# A minibinder against ribosome-recycling factor

The binder covers a long stretch of ribosome-recycling factor from Buchnera aphidicola, running from a helical face, across a connecting loop, to a group of strands.

Target sequence: MMDNFKKDVENQMYKCVKNFKKKICGLHLGKVSPSLIEGICIEYYGSITPIKQLANITVENSCTLKLSIFDHTLTKIVEKAIIQSNLGLNPIVHGNYIRIVMPYVTEEKRKKIFIFIKQQAENNRVAIRNIRRCANETLKKYVQDKIIDKDLERIVHNEIQKLTNFYINKVNIILSNKELEVMKV

The starting minibinder has 66 residues, with two helices joined by a loop: SKAEEAEAFLPLIDIYLDLSEALNAKRIFGEEFRPENYPFGDYSEEELQELFDEADRLIDEYFERQ

Predicted structure:
């Protein structure tokens, strides 16, 4: 019975963090860098091979990545792999080159938008703490209704606190990673 | 009302970024630009610039009100 209660509380906190992550990680605010796509892989001669080994990846200007594919027969395969990576990228093939254009965002605008993202992270942490508060109120009612005793309430309360700390830390990590992206030279 | 403003601000950021991307792509790719690849791809360069300038202004206004 308490196992299902704890699983439900964790699922609520998980969804809260997942929704925040989805909203924030889709905002491409950082400077264009080859590292954005270096981890994408294709099958090449029976091996799973990163595209950074199959192409020269350069920043052509402040908002364009250019991939010069060494083996021209791989160009369409690499294009499809970039699309299927679900990074929200729109590659365009120019013969044996692939170009990816990104939004341009000034440093000043990126920093302002990051202030908003910090507030969204705080709102998410507050939502997680509210889930904890509601769960603790339910535990108190279970004791009043004699469904559980005080000793079990204390054990479950501590487990909910551990879940809270874990998911708040998840939010803090997501925010820290976005901050590094925004502030990267 | 502040909560409503914050809920509208994230979609505004998404629109701003999409307009910037489409505008940049149209200028960089020229005749090779593929409108179907961009949410605002069917707009002219002039229309994209006008929409981008408006979204940019609305973002600045949001932060001025905070």
């Amino acid at each position: 019975m308490m196992d299902n209660f704890k699983k439900d509380v964790e699922n609520q906190m998980y969804k809260c963090v997942k929704n925040f992550k989805k909203k924030i990680c889709g905002l491409h605010l950082g400077k264009v860098s080859p590292s954005l796509i270096e981890g994408i892989c294709i099958e090449y001669y029976g091996s799973i091979t990163p595209i950074k080994q199959l192409a020269n990846i350069t920043v052509e200007n402040s908002c364009t990545l250019k991939l010069s594919i060494f083996d021209h027969t791989l160009t369409k395969i690499v294009e499809k792999a970039i699309i299927q990576s679900n990074l929200g990228l729109n590659p365009i093939v120019h013969g044996n080159y692939i170009r990816i254009v990104m939004p341009y965002v000034t440093e000043e605008k990126r920093k302002k938008i990051f202030i908003f993202i910090k507030q969204q992270a705080e709102n998410n942490r507050v939502a997680i703490r509210n889930i904890r508060r509601c769960a603790n109120e339910t535990l108190k009612k279970y004791v009043q209704d004699k469904i559980i005793d005080k000793d079990l309430e204390r054990i479950v309360h501590n487990e909910i606190q551990k879940l809270t700390n874990f998911y708040i830390n998840k939010v803090n990590i997501i925010l820290s990673n976005k901050e590094l992206e925004v502030m990267k030279v | 009302s502040k909560a409503e403003e914050a809920e509208a601000f994230l979609p505004l950021i998404d629109i701003y970024l999409d307009l910037s991307e489409a505008l940049n792509a149209k200028r960089i790719f020229g005749e090779e630009f593929r409108p179907e690849n961009y949410p605002f791809g069917d707009y002219s360069e002039e229309e994209l610039q006008e929409l981008f300038d408006e979204a940019d202004r609305l973002i600045d206004e949001y932060f001025e009100r905070q």

None of these binders has been made or tested, and all structures and outcomes are computed. Each variant is built on, and compared with, the best design so far, called the baseline. Substitutions are always in the binder.

## The binder's loop and flanking helices

Problem: Binder Ile13 rests on target Leu27, Ile113 and Phe116, Glu32 lies against and hydrogen-bonds to target His94, and Asp60 pairs with target Lys109 and Lys112. Suppose Ile13Thr+Glu32Asp+Asp60Glu were present. Would this make a poorer binder?

Solution: Yes, it is predicted to be poorer, so the baseline stays. The hydrogen bond and salt bridges survive, but Thr13 loses target Phe116 and Asp32 stops packing against target His94. Reduced packing may be the cost, though no substitution is isolated.

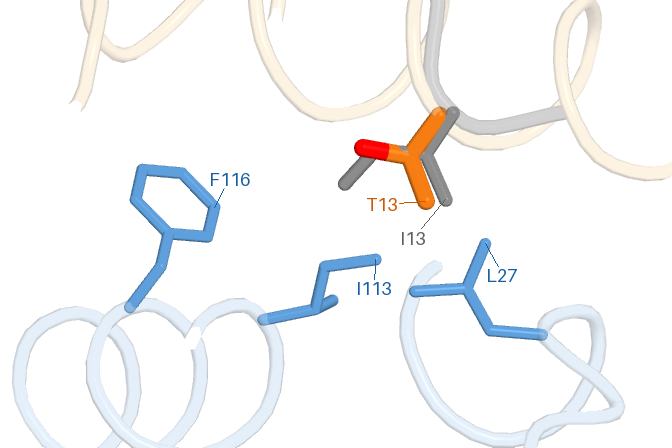
Ile13Thr beside target Leu27, Ile113 and Phe116, with the old side chain gray, the new one orange and target residues blue. Throughout, dashed lines are the polar contacts of just the one model drawn; the text follows the consensus of the predictions, so the two can differ.

Problem: Binder Asn24 touches target Cys63 and hydrogen-bonds to the target's Met102 backbone, Tyr38 touches target Asn90, and Asp56 pairs with target Lys109. True or false: Asn24Asp+Tyr38Phe+Asp56Glu would cost some binding.

Solution: True, predicted binding falls, and the baseline stays. The variant cannot be placed reliably, so contacts offer no explanation. Possibly it matters that aspartate lacks asparagine's side-chain hydrogen-bond donor.

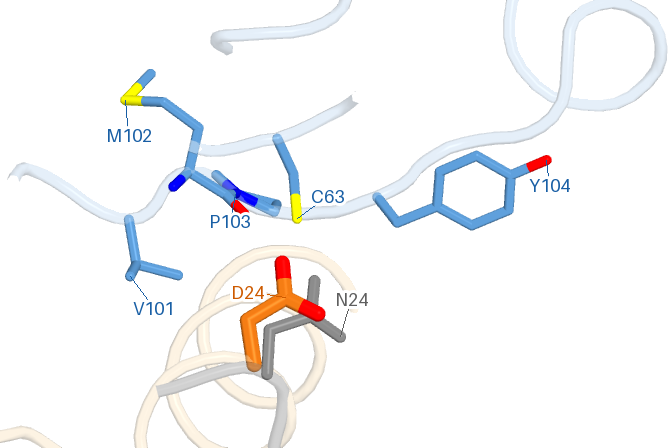
Asn24Asp, laid onto the baseline pose, near target Cys63 and Met102.

Problem: In the binder's loop, Asn37 hydrogen-bonds through its backbone to target Asn90. If we swap in Asn37Lys, does the binder hold on any differently?

Solution: Yes, it is predicted to hold on better, and becomes the baseline. Lys37 keeps the backbone bond, adds a salt bridge to target Glu79 and lies against target Ile92. Lysine probably suits this spot because its long hydrocarbon stem covers a nonpolar residue while its charged tip reaches an acid.

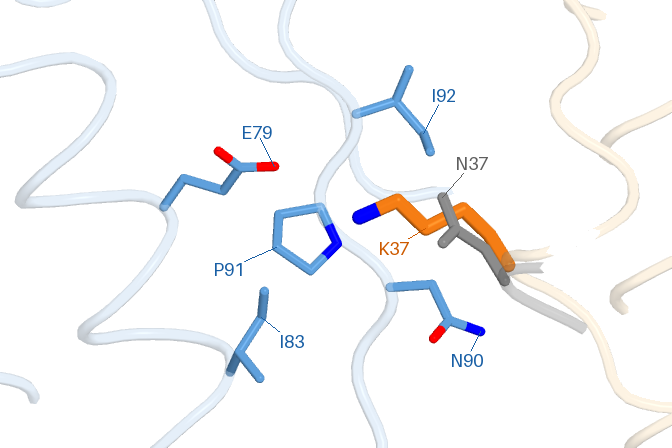
Asn37Lys with target Glu79, Asn90 and Ile92.

Problem: On the binder's first helix, Ala6 grazes target Phe116, Glu21 contacts target Asn90 and Pro103, and Phe29 covers target Ile92, His94, Arg99 and Val101. Predict the consequence of Ala6Gln+Glu21Gln+Phe29Leu for target engagement.

Solution: Stronger engagement is predicted, and all three substitutions carry forward. Gln6 meets target Phe116 and hydrogen-bonds to target Asn123, while Gln21 bonds to the target's Val101 backbone. Leu29 touches only target Val101, and binder Glu32 gains a salt bridge to target Arg99. The new polar contacts may outweigh the lost aromatic packing, but the credit cannot be divided.

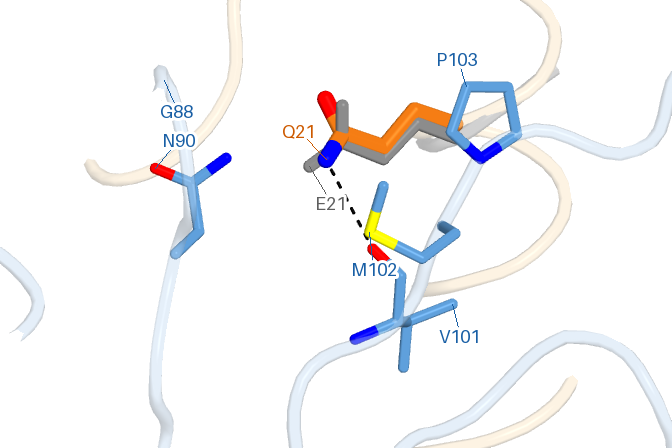
Glu21Gln with target Asn90, Val101 and Pro103.

Problem: Binder Asp14 brushes target Leu27, Arg34 lies against target Ile92, and Asp56 forms a salt bridge with target Lys109. Would you keep Asp14Lys+Arg34Glu+Asp56Ser or drop it?

Solution: Either way, since predicted binding hardly shifts; the baseline stays. Lys14 makes no lasting contact, Glu34 still touches target Ile92, and Ser56 hydrogen-bonds to target Lys109, perhaps making up for the salt bridge.

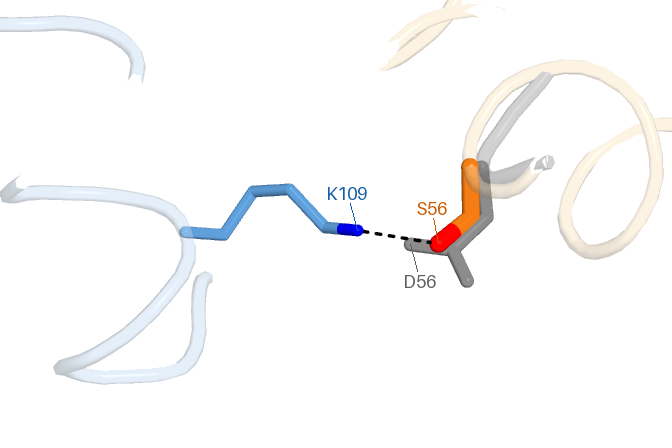
Asp56Ser with target Lys109.

## The target's connecting loop and strands

Problem: Binder Phe9 rests on target Phe116, Asp14 grazes target Leu27, and Ser20 sits against target Pro103 while hydrogen-bonding to the target's Tyr104 backbone. How would Phe9Val+Asp14Lys+Ser20Glu change the interaction?

Solution: It would be expected to weaken it, so the baseline stays. Val9 and Lys14 touch the same partners. Glu20 lies against both loop residues without the hydrogen bond, and binder Tyr16 loses target Val105. Glutamate may crowd the loop, though the other substitutions could contribute.

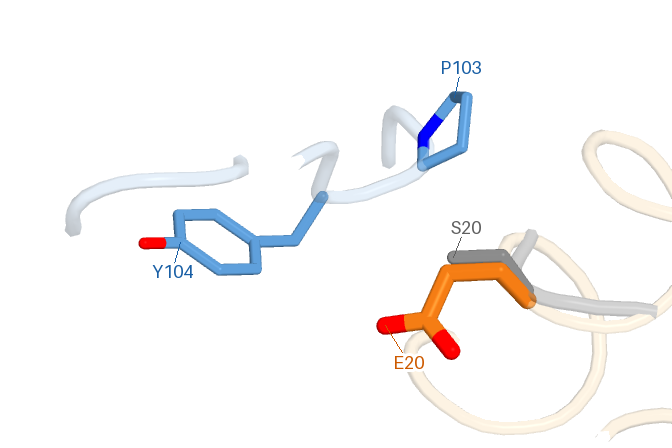
Ser20Glu with target Pro103 and Tyr104.

Problem: Binder Ile28 and Leu29 both touch target Val101, and Tyr62 leans on target Phe116. Suppose Ile28Gln+Leu29Trp+Tyr62Met were present. Would this make a poorer binder?

Solution: Yes, a poorer one by prediction, and it is set aside. Gln28 hydrogen-bonds to target Asn61 and Thr64, and Trp29 spreads over target Ile92, Arg99 and Val101. However, binder Met62, Gln6 and Phe63 all lose target Phe116. Uncovering the helical face plausibly costs more than the strands return.

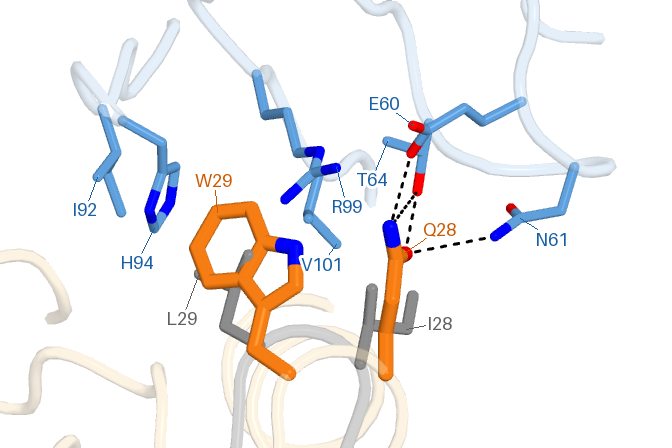
Ile28Gln+Leu29Trp with target Asn61, Thr64, Ile92, Arg99 and Val101.

Problem: Binder Ser20 meets target Pro103 and the Tyr104 backbone. True or false: Ser20Glu alone would cost some binding.

Solution: True, the predicted loss is large, and the baseline stays. Glu20 retains the backbone hydrogen bond here, yet binder Tyr16 again loses target Val105, and binder Asp56 loses its backbone bond to target Lys109. A long, charged side chain probably fits badly this close to the loop and disturbs contacts farther away.

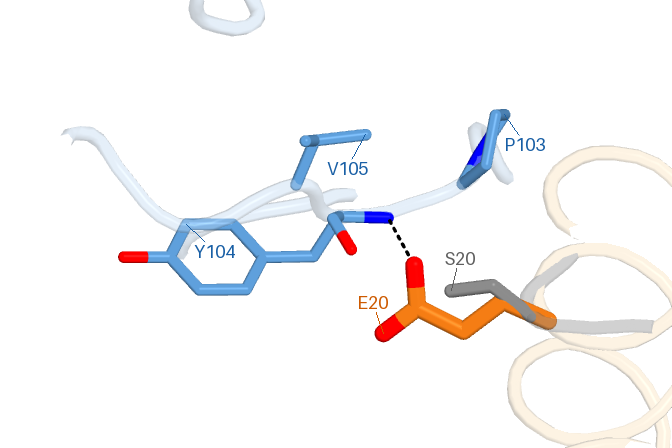
Ser20Glu with target Pro103, Tyr104 and Val105.

Problem: Binder Ile28 rests on target Val101. If we swap in Ile28Phe, does the binder hold on any differently?

Solution: Not really; modelled binding is about the same, and the baseline keeps isoleucine. Phe28 lies against target Glu60, Asn61 and Thr64 instead, apparently trading one patch for another of similar worth.

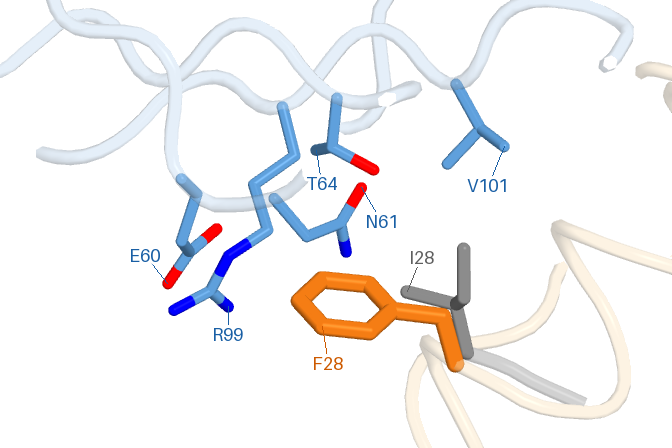
Ile28Phe with target Glu60, Asn61, Thr64 and Val101.

Problem: Binder Leu12 has no consistent target partner, while Ser20 and Asn24 hydrogen-bond to the target backbone at Tyr104 and Met102, respectively. Predict the consequence of Leu12Ala+Ser20Glu+Asn24Ala for target engagement.

Solution: Much weaker engagement is predicted, so the baseline stands. Ala12 stays clear of the target, Glu20 keeps its bond, and Ala24 loses its own, only grazing target Val101. Ser20Glu could account for a drop this large, leaving the alanines' effects uncertain.

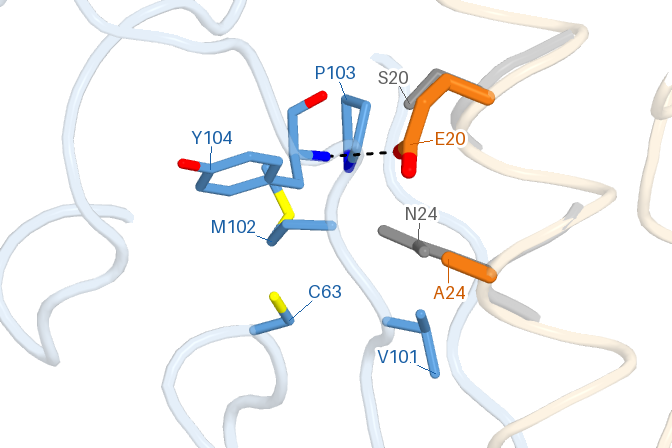
Ser20Glu+Asn24Ala with target Val101, Met102, Pro103 and Tyr104.

Problem: Binder Phe9 touches target Phe116, Ser20 meets target Pro103 and Tyr104, and Glu32 engages target His94 and Arg99. Would you keep Phe9Met+Ser20Phe+Glu32Leu or drop it?

Solution: Drop it; predicted binding suffers badly. No dependable bound arrangement emerges, so reasons are tentative. A bulky ring may not fit at binder position 20, and leucine cannot supply glutamate's polar interactions.

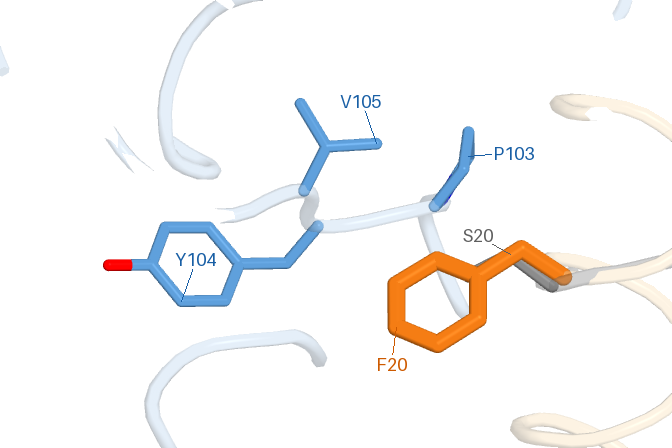
Ser20Phe with target Pro103, Tyr104 and Val105.

Problem: Binder Asp14 skims target Leu27, Ser20 adjoins target Pro103 and Tyr104, and Ile59 lies along target Lys109. How would Asp14Asn+Ser20Thr+Ile59Glu change the interaction?

Solution: It would be expected to weaken it greatly, and the baseline stays. The binder's placement is too uncertain to read contacts. Threonine's extra methyl might crowd the loop, or glutamate might spoil nonpolar packing at binder position 59.

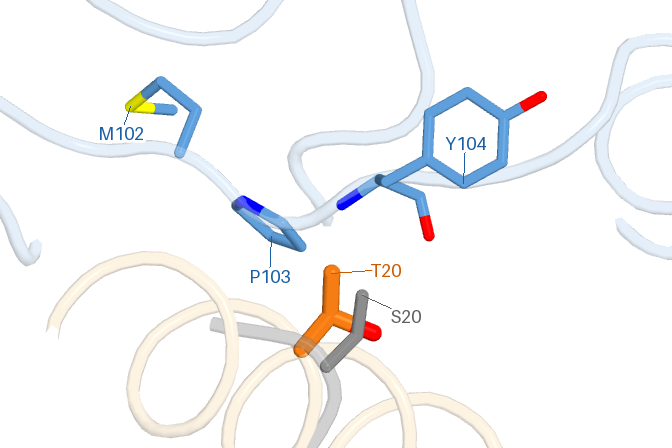
Ser20Thr, laid onto the baseline pose, near target Met102, Pro103 and Tyr104.

## Along the binder's helices

Problem: Binder Leu10 touches target Lys23, Leu27 and Phe116, while Gln21 and Asn24 hydrogen-bond to the target backbone at Val101 and Met102. Suppose Leu10Phe+Gln21Phe+Asn24Ile were present. Would this make a poorer binder?

Solution: Yes, a far poorer one is predicted, and the baseline stays. The binder shifts, bringing Phe10 to target Gln12 and Ile131, Phe21 to target Lys23 and Gln120, and Ile24 to target Phe116 and Gln119. The lost amides may help align the helix, since hydrogen bonds are more directional than nonpolar contacts.

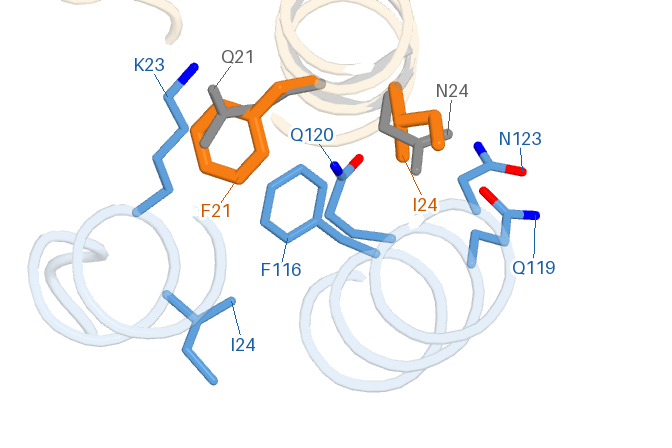
Gln21Phe+Asn24Ile, with the old binder laid onto the new pose, near target Lys23, Phe116, Gln119 and Gln120.

Problem: Binder Gln6 and Phe9 touch target Phe116, Gln6 also bonds to target Asn123, and Asp60 pairs with target Lys109 and Lys112. True or false: Gln6Leu+Phe9Tyr+Asp60Trp would cost some binding.

Solution: True, much of the predicted binding is lost, and the variant is dropped. There is no trustworthy model of its contacts. Removing an acid beside two lysines, along with a hydrogen-bonding amide, is a plausible cause.

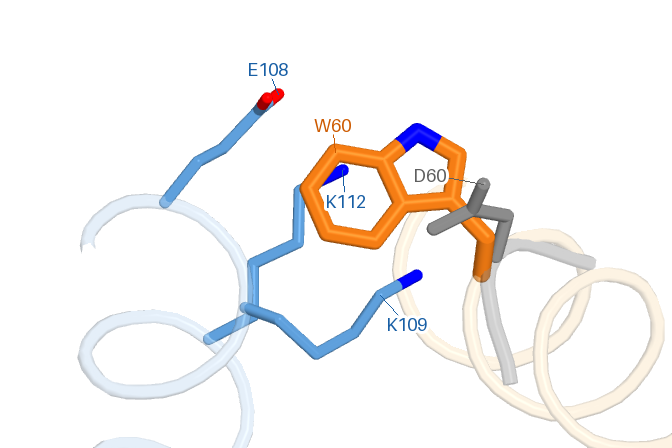
Asp60Trp, laid onto the baseline pose, near target Glu108, Lys109 and Lys112.

Problem: Binder Phe9 rests on target Phe116, Pro11 has no regular target contact, and Asp56 pairs with target Lys109. If we swap in Phe9Val+Pro11Arg+Asp56Ser, does the binder hold on any differently?

Solution: Yes, it is predicted to hold on better, and becomes the baseline. Val9 retains target Phe116, Ser56 hydrogen-bonds to target Lys109, and binder Glu7 gains a salt bridge to target Lys23, though two packing contacts disappear elsewhere. Arg11 finds no lasting partner, but replacing proline may steady the first helix. That remains an inference, since the three arrive together.

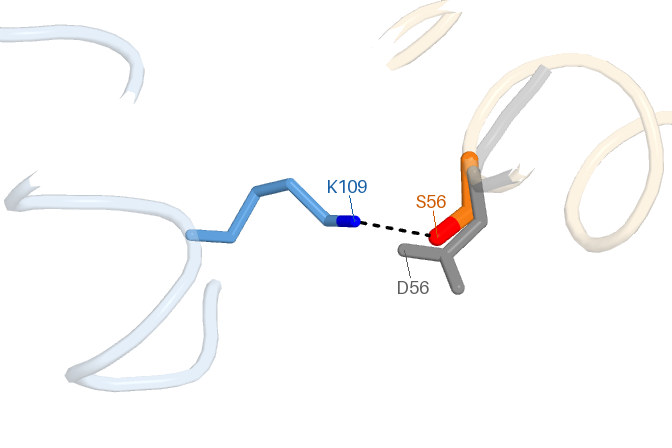
Asp56Ser beside target Lys109.

Problem: Binder Ala25 sits against target Val101. Predict the consequence of Ala25Val for target engagement.

Solution: Weaker engagement is predicted, so alanine stays. Val25 adds target Ile92, but binder Leu29 moves from target Val101 to Ile92, and binder Glu32 loses its packing against target His94 and salt bridge to target Arg99. The branched side chain probably displaces its neighbours.

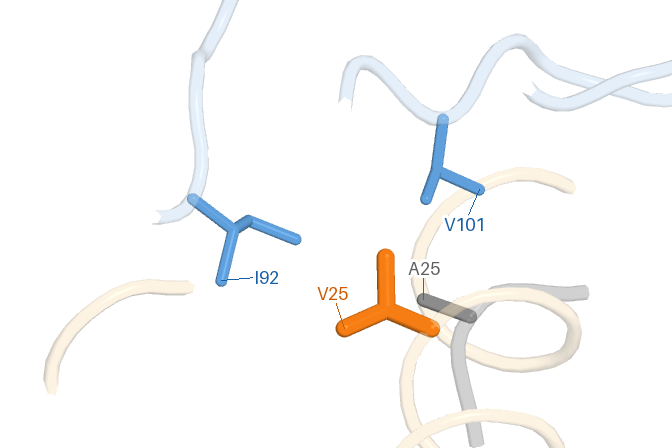
Ala25Val with target Ile92 and Val101.

## The whole interface

The best design carries Ala6Gln+Phe9Val+Pro11Arg+Glu21Gln+Phe29Leu+Asn37Lys+Asp56Ser. Its interface is modelled with confidence, and it is predicted to bind far better than the starting design.

Final sequence: SKAEEQEAVLRLIDIYLDLSQALNAKRILGEEFRPEKYPFGDYSEEELQELFDEASRLIDEYFERQ

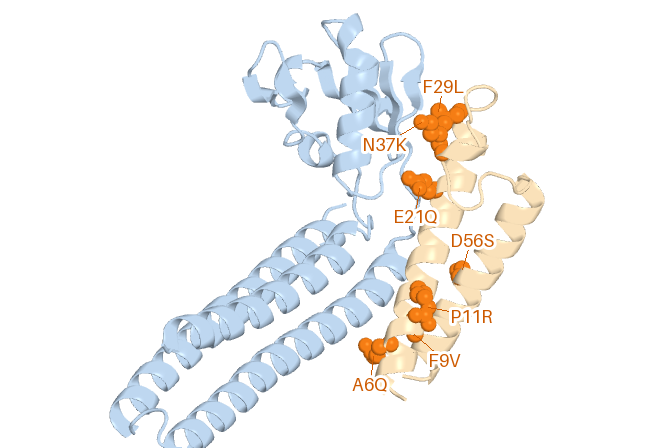
The final complex, with the target pale blue, the binder pale orange and side chains that differ from the start as orange spheres.

On the helical face, the predictions favor nonpolar cover for target Leu27, Ile113 and Phe116, supplied by binder Val9, Leu10, Ile13, Tyr16, Leu17, Tyr62 and Phe63. In the middle, they favor small side chains at binder Ser20 and Ala25, with amides at Gln21 and Asn24 bonding to the target backbone.

Around these, the favored design pairs binder Lys37 with target Glu79, the only gain traced to a single substitution. It also pairs binder Glu32 with target Arg99, binder Asp60 with target Lys109 and Lys112, and binder Gln6 with target Gln120 and Asn123.

The predictions argue most directly against glutamate at binder position 20 and valine at 25. Combined variants also caution against other larger residues at 20, replacing polar partners with nonpolar ones, and gaining contacts on the strands at the expense of target Phe116.